A nanobody against a Treponema VapC toxin

The surface this nanobody covers is mostly helical, with a short loop alongside, and it mixes aliphatic and aromatic side chains with polar and charged ones. It belongs to a type II toxin-antitoxin system VapC family toxin from Treponema sp. Every structure and every effect on binding described here is predicted by computation, not measured.

Target sequence: MQSIYLLDTNIVSEITKLKPEQKVLNRIYKARNISCISSVGFDEMLYGVKKLPSCKKKDDLFSFCVDFIQSNFEIVPFDLHASWIHSDIRQRLESKGKKAPLADSMIAATAIANNLVLVTRNTKDFDEIKEVSTLMVENWFE

Starting nanobody: DVQLQASGGGSVQAGGSLRLSCVASQNVSSFILIGWYRQVPGSQRERVALIWGDSTDYAGSVEGRFTISRDNAKNSIYLQMNNLKPEDSAVYYCRAQSDSDYWGQGTQVTVSS

Here is the predicted structure of the unmutated complex.
């Protein structure tokens, strides 16, 4: 089955929350078999966990990243196709005097390269990228 | 409206086992996420184990020792707790989520050294 959605990791973390937004949790569940995660997003999440001091929270977050996310979602790589798209996005932003965090533009390029809709809570972070690309973005909290 | 009734807690020595049960008033197969959480006084509830669709998730502190399962015919969720440690002492709550979020009343687990 081909994926439609590229989920930002802050969307997926709703599964573990004590007080989740129920409509978002329901939407993740209904879309679970057509959703995937960016390798760039996974890297950032895993790095954040690895930086934590040794504690129960670190162990619990690590098991979620390694066991749960990888078991339930395809991890889509930043590949050559995404590289061509990413370099175009960066050049177009710079030509307008704009700049995006490298991780955000790489995630956007991954989504475009694989014909995926990026799902994120932070849609404003992608507004300028959308102006110079074909990126489709949804916010399931809205 | 859904009612969740948790049971099976009690006192046990370290290294022992307990099996927690949670009976739902409605079909457990209709929930998108079901699980067990625990709380010690002065702390927030923390995730112990979840079933999400056909997948399970365990907190790192219990992995390999605890097993979550469900029995759709009995509308029940279980937590098999093996090799218990004093730090596992807490009130354990079952949880079920669909369009709404439901919690059981809790069952006390006490592990003595």
């Amino acid at each position: 089955m081909q994926s439609i959605y590229l989920l930002d990791t802050n969307i997926v973390s709703e599964i573990t929350k004590l007080k989740p937004e129920q409509k978002v949790l329901n939407r993740i569940y209904k879309a679970r078999n057509i959703s995937c995660i960016s390798s760039v997003g996974f890297d950032e999440m895993l790095y954040g966990v690895k930086k934590l001091p040794s504690c129960k929270k670190k162990d619990d977050l690590f098991s979620f990243c390694v066991d749960f996310i990888q078991s339930n979602f395809e991890i889509v790589p930043f590949d050559l196709h995404a590289s061509w798209i990413h370099s175009d996005i960066r050049q177009r932003l710079e030509s307008k005097g704009k700049k995006a965090p490298l991780a955000d533009s790489m995630i956007a390029a991954t989504a475009i390269a694989n014909n995926l809709v990026l799902v994120t809570r932070n849609t404003k972070d992608f507004d300028e990228i959308k102006e110079v690309s074909t990126l489709m973005v949804e916010n399931w909290f809205e | 409206d859904v009612q969740l009734q948790a049971s099976g807690g009690g006192s046990v020595q370290a290294g022992g086992s307990l099996r927690l049960s949670c009976v739902a008033s409605q079909n457990v197969s209709s929930f998108i996420l079901i699980g067990w959480y625990r709380q010690v006084p002065g702390s927030q509830r923390e995730r112990v184990a979840l079933i999400w669709g056909d997948s399970t998730d365990y907190a790192g502190s219990v992995e390999g020792r605890f097993t979550i399962s469900r029995d759709n015919a009995k509308n029940s969720i279980y937590l098999q707790m093996n090799n218990l440690k004093p730090e596992d002492s807490a009130v354990y709550y079952c949880r079920a989520q669909s369009d709404s979020d439901y919690w059981g009343q809790g069952t006390q687990v006490t592990v003595s050294s």

Residues are numbered sequentially along each chain, without an antibody numbering scheme. Each step makes substitutions in the binder and is compared with the template, the best design up to that point.

Q: In CDR3, Gln97 rests against target Leu25, and Asp99 hydrogen-bonds to target Asn26. What do p.Gln97His and p.Asp99Glu do together?

A: The variant ranks far lower, with no reliable binding pose. A stiff ring and a longer acid may fit this helix poorly, but their effects cannot be separated. The starting design remains the template.

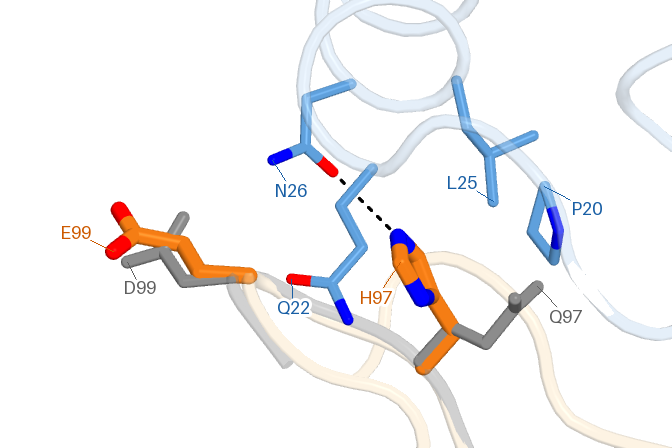
p.Gln97His and p.Asp99Glu near target Gln22, Leu25 and Asn26, with old side chains gray, new ones orange and target residues blue. These views use one predicted model apiece and draw its polar contacts as dashes; some don't hold up in repeat predictions, and the text doesn't count them.

Q: Ile32 in CDR1 lies against target Leu25, Asn26 and Tyr29. How does p.Ile32Tyr fare?

A: Predicted binding is essentially unchanged, so the template stays. The tyrosine keeps target Asn26 and Tyr29 and trades Leu25 for Lys30, apparently an even exchange.

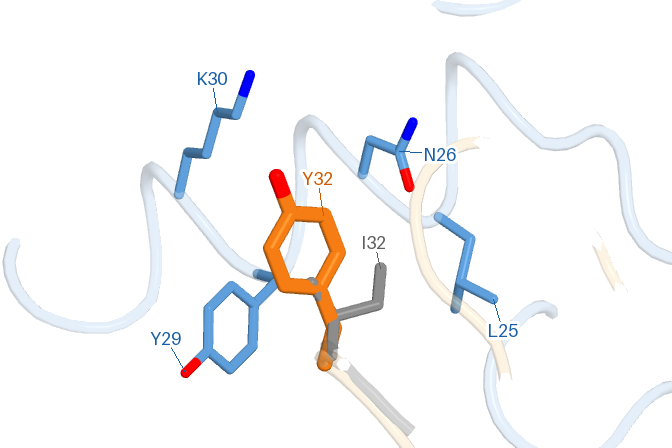
p.Ile32Tyr with target Leu25, Asn26, Tyr29 and Lys30.

Q: Ser55 in CDR2 hydrogen-bonds to target Asn72, and the backbone of Ser98 in CDR3 bonds to target Asn26. What follows from p.Ser55Gly with p.Ser98Val?

A: The pair is expected to hurt badly and is dropped. The binder has no dependable placement. Glycine removes a bonding hydroxyl and branched valine may strain its loop, so either could be responsible.

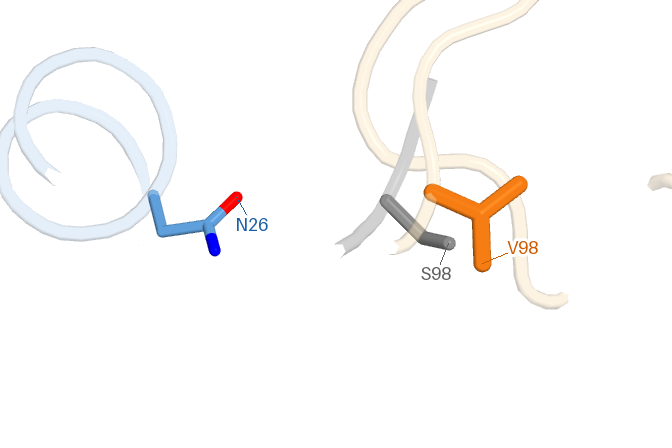
p.Ser98Val beside target Asn26.

Q: Suppose p.Ile32Tyr, at the contact with target Leu25, Asn26 and Tyr29, comes with p.Ser55His, replacing the serine bonded to target Asn72. What happens?

A: This design ranks far below the template, and its pose is uncertain. Since Tyr32 alone was neutral, suspicion falls on His55 or on the combination.

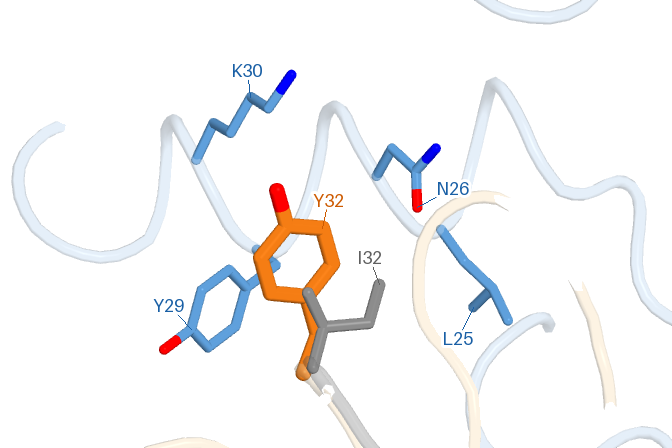
p.Ile32Tyr amid target Leu25, Asn26, Tyr29 and Lys30.

Q: Gly53 in CDR2 only grazes target Tyr29. What is the effect of p.Gly53Leu?

A: Predicted binding is sharply reduced, and no convincing complex forms. There may be no room for a large side chain here, or the loop may need a backbone shape that glycine adopts easily. Gly53 stays.

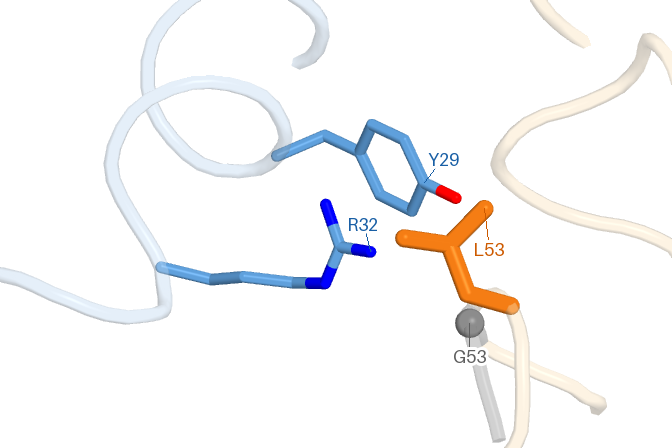
p.Gly53Leu overlaid on the template's pose, near target Tyr29 and Arg32.

Q: Trp52 in CDR2 nestles among target Ile15, Ile28, Tyr29, Arg32, Phe68, Asn72 and Phe73, while nearby Asp57 touches target Phe68. What about p.Trp52Val with p.Asp57Tyr?

A: The variant ranks much lower and cannot be placed with confidence, so it is discarded. Valine probably leaves much of the tryptophan's largely hydrophobic pocket empty, although this step does not isolate it.

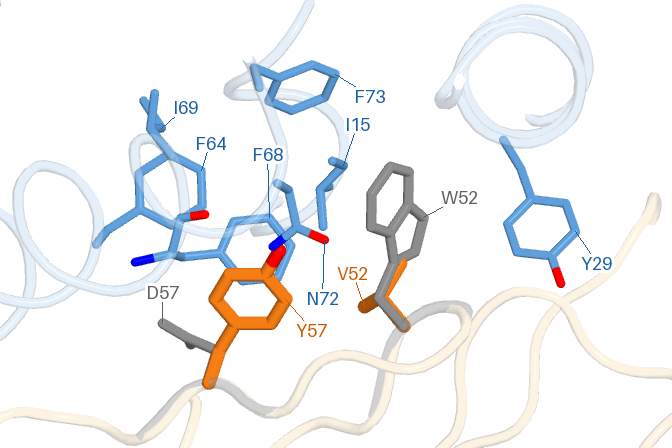
p.Trp52Val and p.Asp57Tyr overlaid on the template's pose, with target Ile15, Tyr29, Phe64 and Phe68.

Q: Arg95 in CDR3 bonds to the backbone of target Lys17 and Leu18 and leans on Leu18. Ser98 bonds through its backbone to target Asn26. How do p.Arg95Asp and p.Ser98Gly affect the design?

A: They are expected to hurt greatly, leaving no trustworthy pose, and are not kept. Aspartate cannot donate hydrogen bonds to backbone carbonyls as arginine can, and glycine may loosen the loop as well.

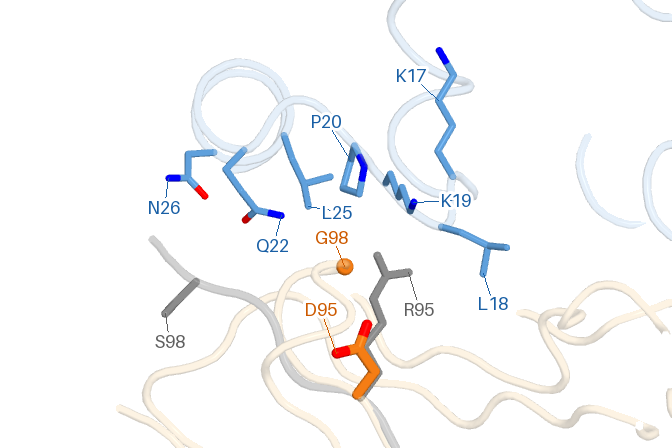
p.Arg95Asp and p.Ser98Gly overlaid on the template's pose, with target Lys17, Leu18 and Asn26.

Q: Asp57 touches target Phe68. What does p.Asp57Tyr do by itself?

A: The modelled interaction is about as strong as before, and the template stands. The ring spreads over target Ser63, Phe64, Asp67 and Phe68, but binder Arg47, Tyr58 and Gly60 lose hydrogen bonds to target Asp60 and Ser63. Gains and losses seem to cancel. The result also points to Val52 as the likely problem in the earlier pairing.

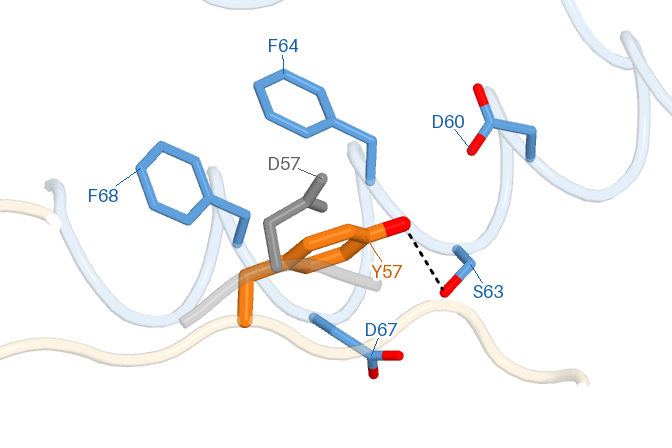
p.Asp57Tyr with target Ser63, Phe64, Asp67 and Phe68.

Q: Gly53 brushes target Tyr29, and Ser100 in CDR3 just reaches target Gln22. What comes of p.Gly53Phe with p.Ser100Gln?

A: Predicted binding is greatly reduced, without a settled pose, and the pair is set aside. As with leucine, bulk at binder position 53 is a plausible cause, though Gln100 may contribute.

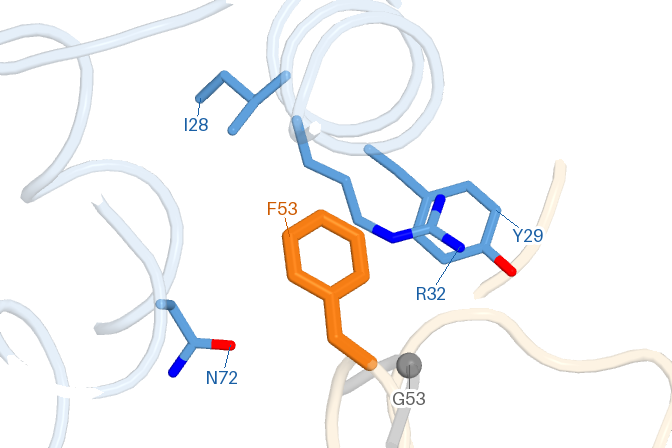
p.Gly53Phe near target Ile28, Tyr29, Arg32 and Asn72.

Q: Ile34 in CDR1 has no consistent contact with the target, and Gln97 rests on target Leu25. Where do p.Ile34Met and p.Gln97Tyr leave the design?

A: It ranks far lower, with no credible docking, so the template is retained. A ring at binder position 97 may again be awkward, or methionine may disturb the nanobody's own packing.

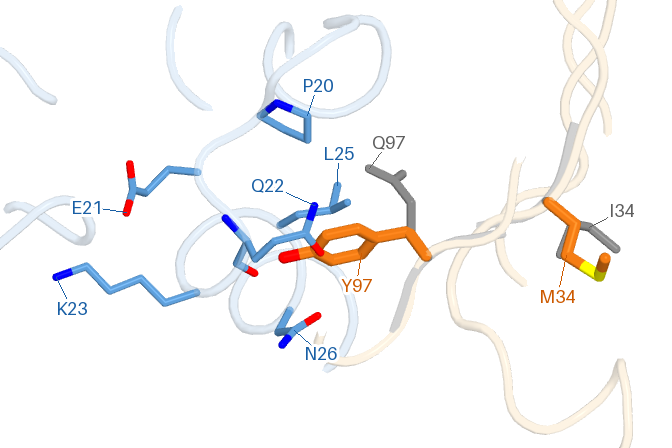
p.Gln97Tyr and p.Ile34Met overlaid on the template's pose, near target Pro20, Gln22 and Leu25.

Q: Ile32 meets target Leu25, Asn26 and Tyr29, and Asp57 meets target Phe68. What happens when p.Ile32Tyr and p.Asp57Tyr are combined?

A: The modelled interaction gets much stronger, and this design becomes the template. Tyr32 keeps the isoleucine's partners and hydrogen-bonds to the side chain and backbone of target Asn26. Tyr57 bonds to target Ser63 and covers Phe64, Asp67 and Phe68. Elsewhere, binder Arg47 moves from target Asp60 to Phe64, Trp52 trades target Arg32 for Leu25, Asp101 reaches target Gln22, and Arg45 leaves target Leu18. Neither substitution helped alone, so the rings may together favor a slightly different seating across the helices.

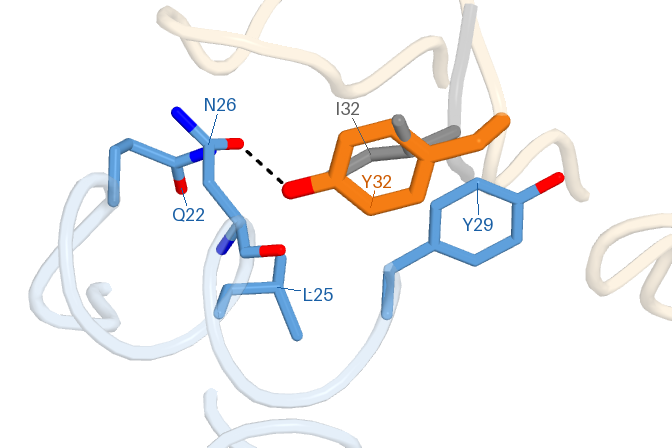
p.Ile32Tyr with target Gln22, Leu25, Asn26 and Tyr29.

Q: Tyr32 lies on target Leu25, Asn26 and Tyr29 and bonds to Asn26, while Gln97 now only skims target Pro20, Gln22 and Leu25. What is the result of p.Tyr32Phe with p.Gln97Asn?

A: Predicted binding is improved, and both substitutions enter the template. Phe32 keeps the packing without the hydrogen bonds, and Asn97 bonds to target Gln22. Binder Arg95 lets go of target Leu18, and Asp101 of target Gln22. The hydroxyl thus seems dispensable, and the shorter amide may suit its gap better, but neither change is tested alone.

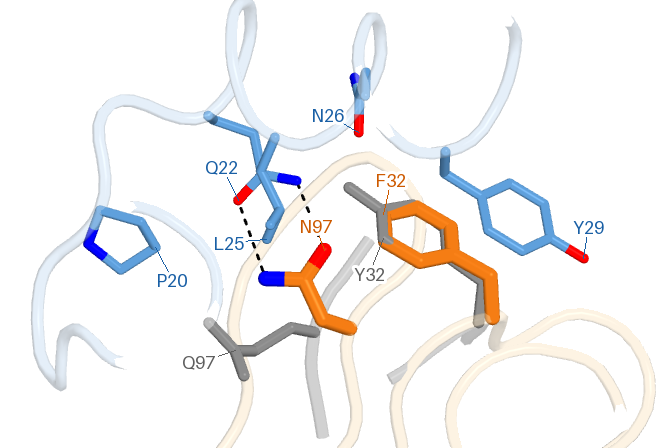
p.Tyr32Phe and p.Gln97Asn with target Gln22, Leu25, Asn26 and Tyr29.

Q: Tyr57 covers target Ser63, Phe64, Asp67 and Phe68, and Asn97 bonds to target Gln22. How do p.Tyr57Trp and p.Asn97Arg compare?

A: The variant ranks far lower and is not adopted. Trp57 touches target Asp60, Phe64 and Phe68 and bonds to Ser63. Arg97 lies along target Gln22 and Leu25 without the asparagine's bond, and binder Arg95 loses its bond to target Lys17. Binder Leu33, Arg47 and Gly60 gain contacts, so the contacts do not fully explain the drop. The lost CDR3 bonds may be part of it.

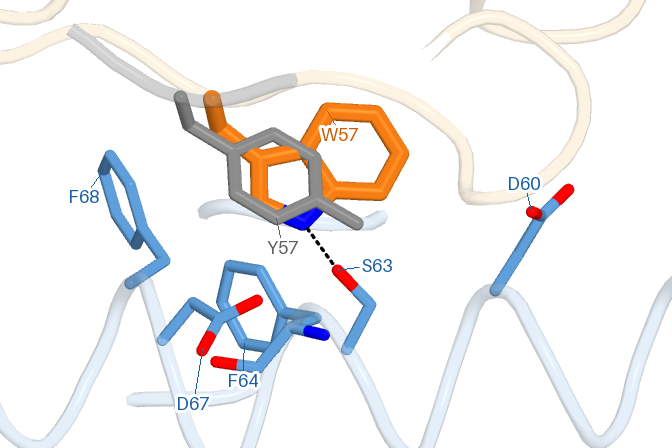
p.Tyr57Trp with target Asp60, Ser63, Phe64 and Phe68.

Q: Tyr57 spans target Ser63, Phe64, Asp67 and Phe68, and Asp99 bonds to target Asn26. What do p.Tyr57Asn and p.Asp99Arg bring?

A: The modelled interaction gets weaker, and the template holds. Asn57 retains only target Phe68, and Arg99 scarcely reaches target Gln22 and Asn26. Lost ring packing and the missing hydrogen bond could each account for this.

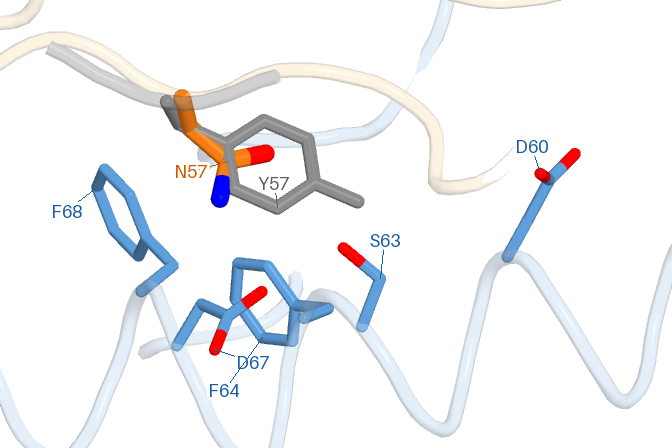
p.Tyr57Asn with target Ser63, Phe64, Asp67 and Phe68.

Q: Ser55 hydrogen-bonds to target Asn72. What does p.Ser55Tyr do?

A: It is expected to help and is carried forward. Tyr55 lies along target Asp67, Phe68, Ser71 and Asn72, bonding to Asp67 and the backbone of Phe68. Binder Tyr57 gives up its other partners and keeps target Phe64, which Leu50 now also touches. Binder Arg47 and Asp101 gain bonds to target Thr16 and Gln22, respectively. A ring tipped with a hydroxyl probably suits this partly aromatic, partly polar surface, so size alone is unlikely to explain the earlier result with histidine.

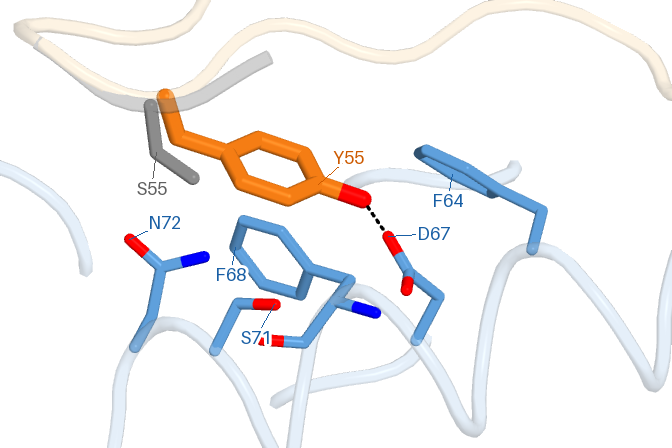
p.Ser55Tyr with target Asp67, Phe68, Ser71 and Asn72.

Q: Tyr57 now rests on target Phe64, and Ser100 lightly touches target Gln22. What is the effect of p.Tyr57Thr with p.Ser100Leu?

A: Predicted binding is reduced, so neither is kept. Thr57 only grazes target Phe68, and Leu100 adds no real contact. Binder Tyr55 and Arg47 lose their bonds to target Asp67 and Thr16, and binder Arg38 comes near the like charge of target Lys56. Tyr57 may brace its neighbors, though the leucine's share is unknown.

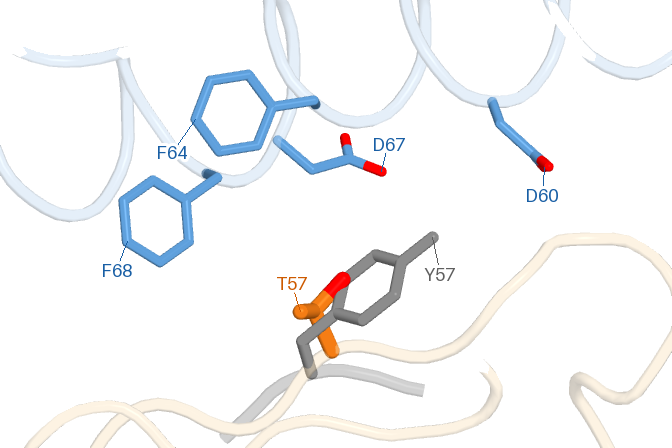
p.Tyr57Thr with target Asp60, Phe64, Asp67 and Phe68.

Q: Trp52 sits among target Ile15, Leu25, Ile28, Tyr29 and Phe68, and Arg95 bonds to the backbone of target Lys17. How do p.Trp52Phe and p.Arg95His fare?

A: The design ranks far lower, with no reliable pose, and is dropped. Phenylalanine may underfill the pocket and histidine may fall short of the target loop, but either change could dominate.

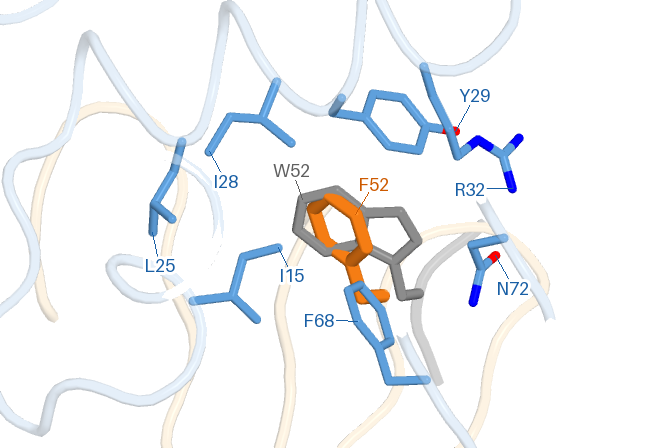
p.Trp52Phe with target Ile15, Leu25, Ile28, Tyr29 and Phe68.

The best design overall carries p.Ile32Phe, p.Ser55Tyr, p.Asp57Tyr and p.Gln97Asn. It ranks far higher than the start, and its interface is predicted with confidence.

Final nanobody: DVQLQASGGGSVQAGGSLRLSCVASQNVSSFFLIGWYRQVPGSQRERVALIWGDYTYYAGSVEGRFTISRDNAKNSIYLQMNNLKPEDSAVYYCRANSDSDYWGQGTQVTVSS

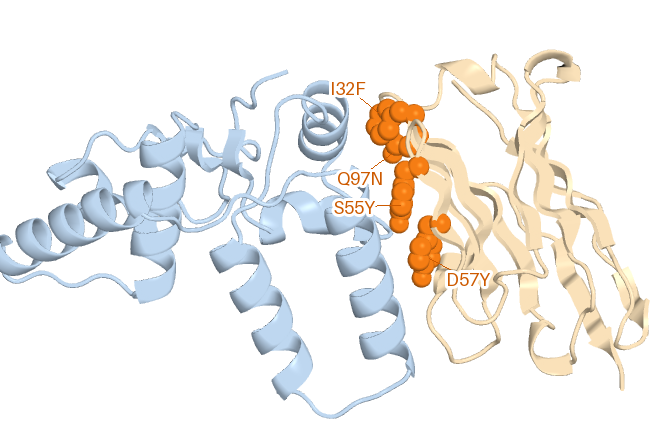
The whole final complex, with the target pale blue, the binder pale orange and the side chains that differ from the start as orange spheres.

The predictions favor a binder that lays aromatic rings across this target's helices. Trp52 fills the pocket of target Ile15, Leu25, Ile28, Tyr29 and Phe68. Phe32 covers target Leu25, Asn26 and Tyr29, Tyr57 meets target Phe64, and Tyr55 combines packing with a hydrogen bond to target Asp67. The rings at binder positions 32 and 57 paid off only together, so a neutral substitution can be worth retrying with a partner.

Around these rings, the favored design uses well-placed polar groups: Arg95 and Arg47 to the backbone of target Lys17 and Thr16, Asn97 to target Gln22, and Asp99 to target Asn26. In the framework, Tyr37 and Trp103 rest against target Leu18, and Glu46 forms a salt bridge with target Lys56.

The predictions argue against bulk at binder position 53. Less firmly, since these changes came in pairs, they also disfavor shrinking Trp52 or Tyr57, replacing Arg95, Ser98 or Asp99, and putting a ring or arginine at binder position 97.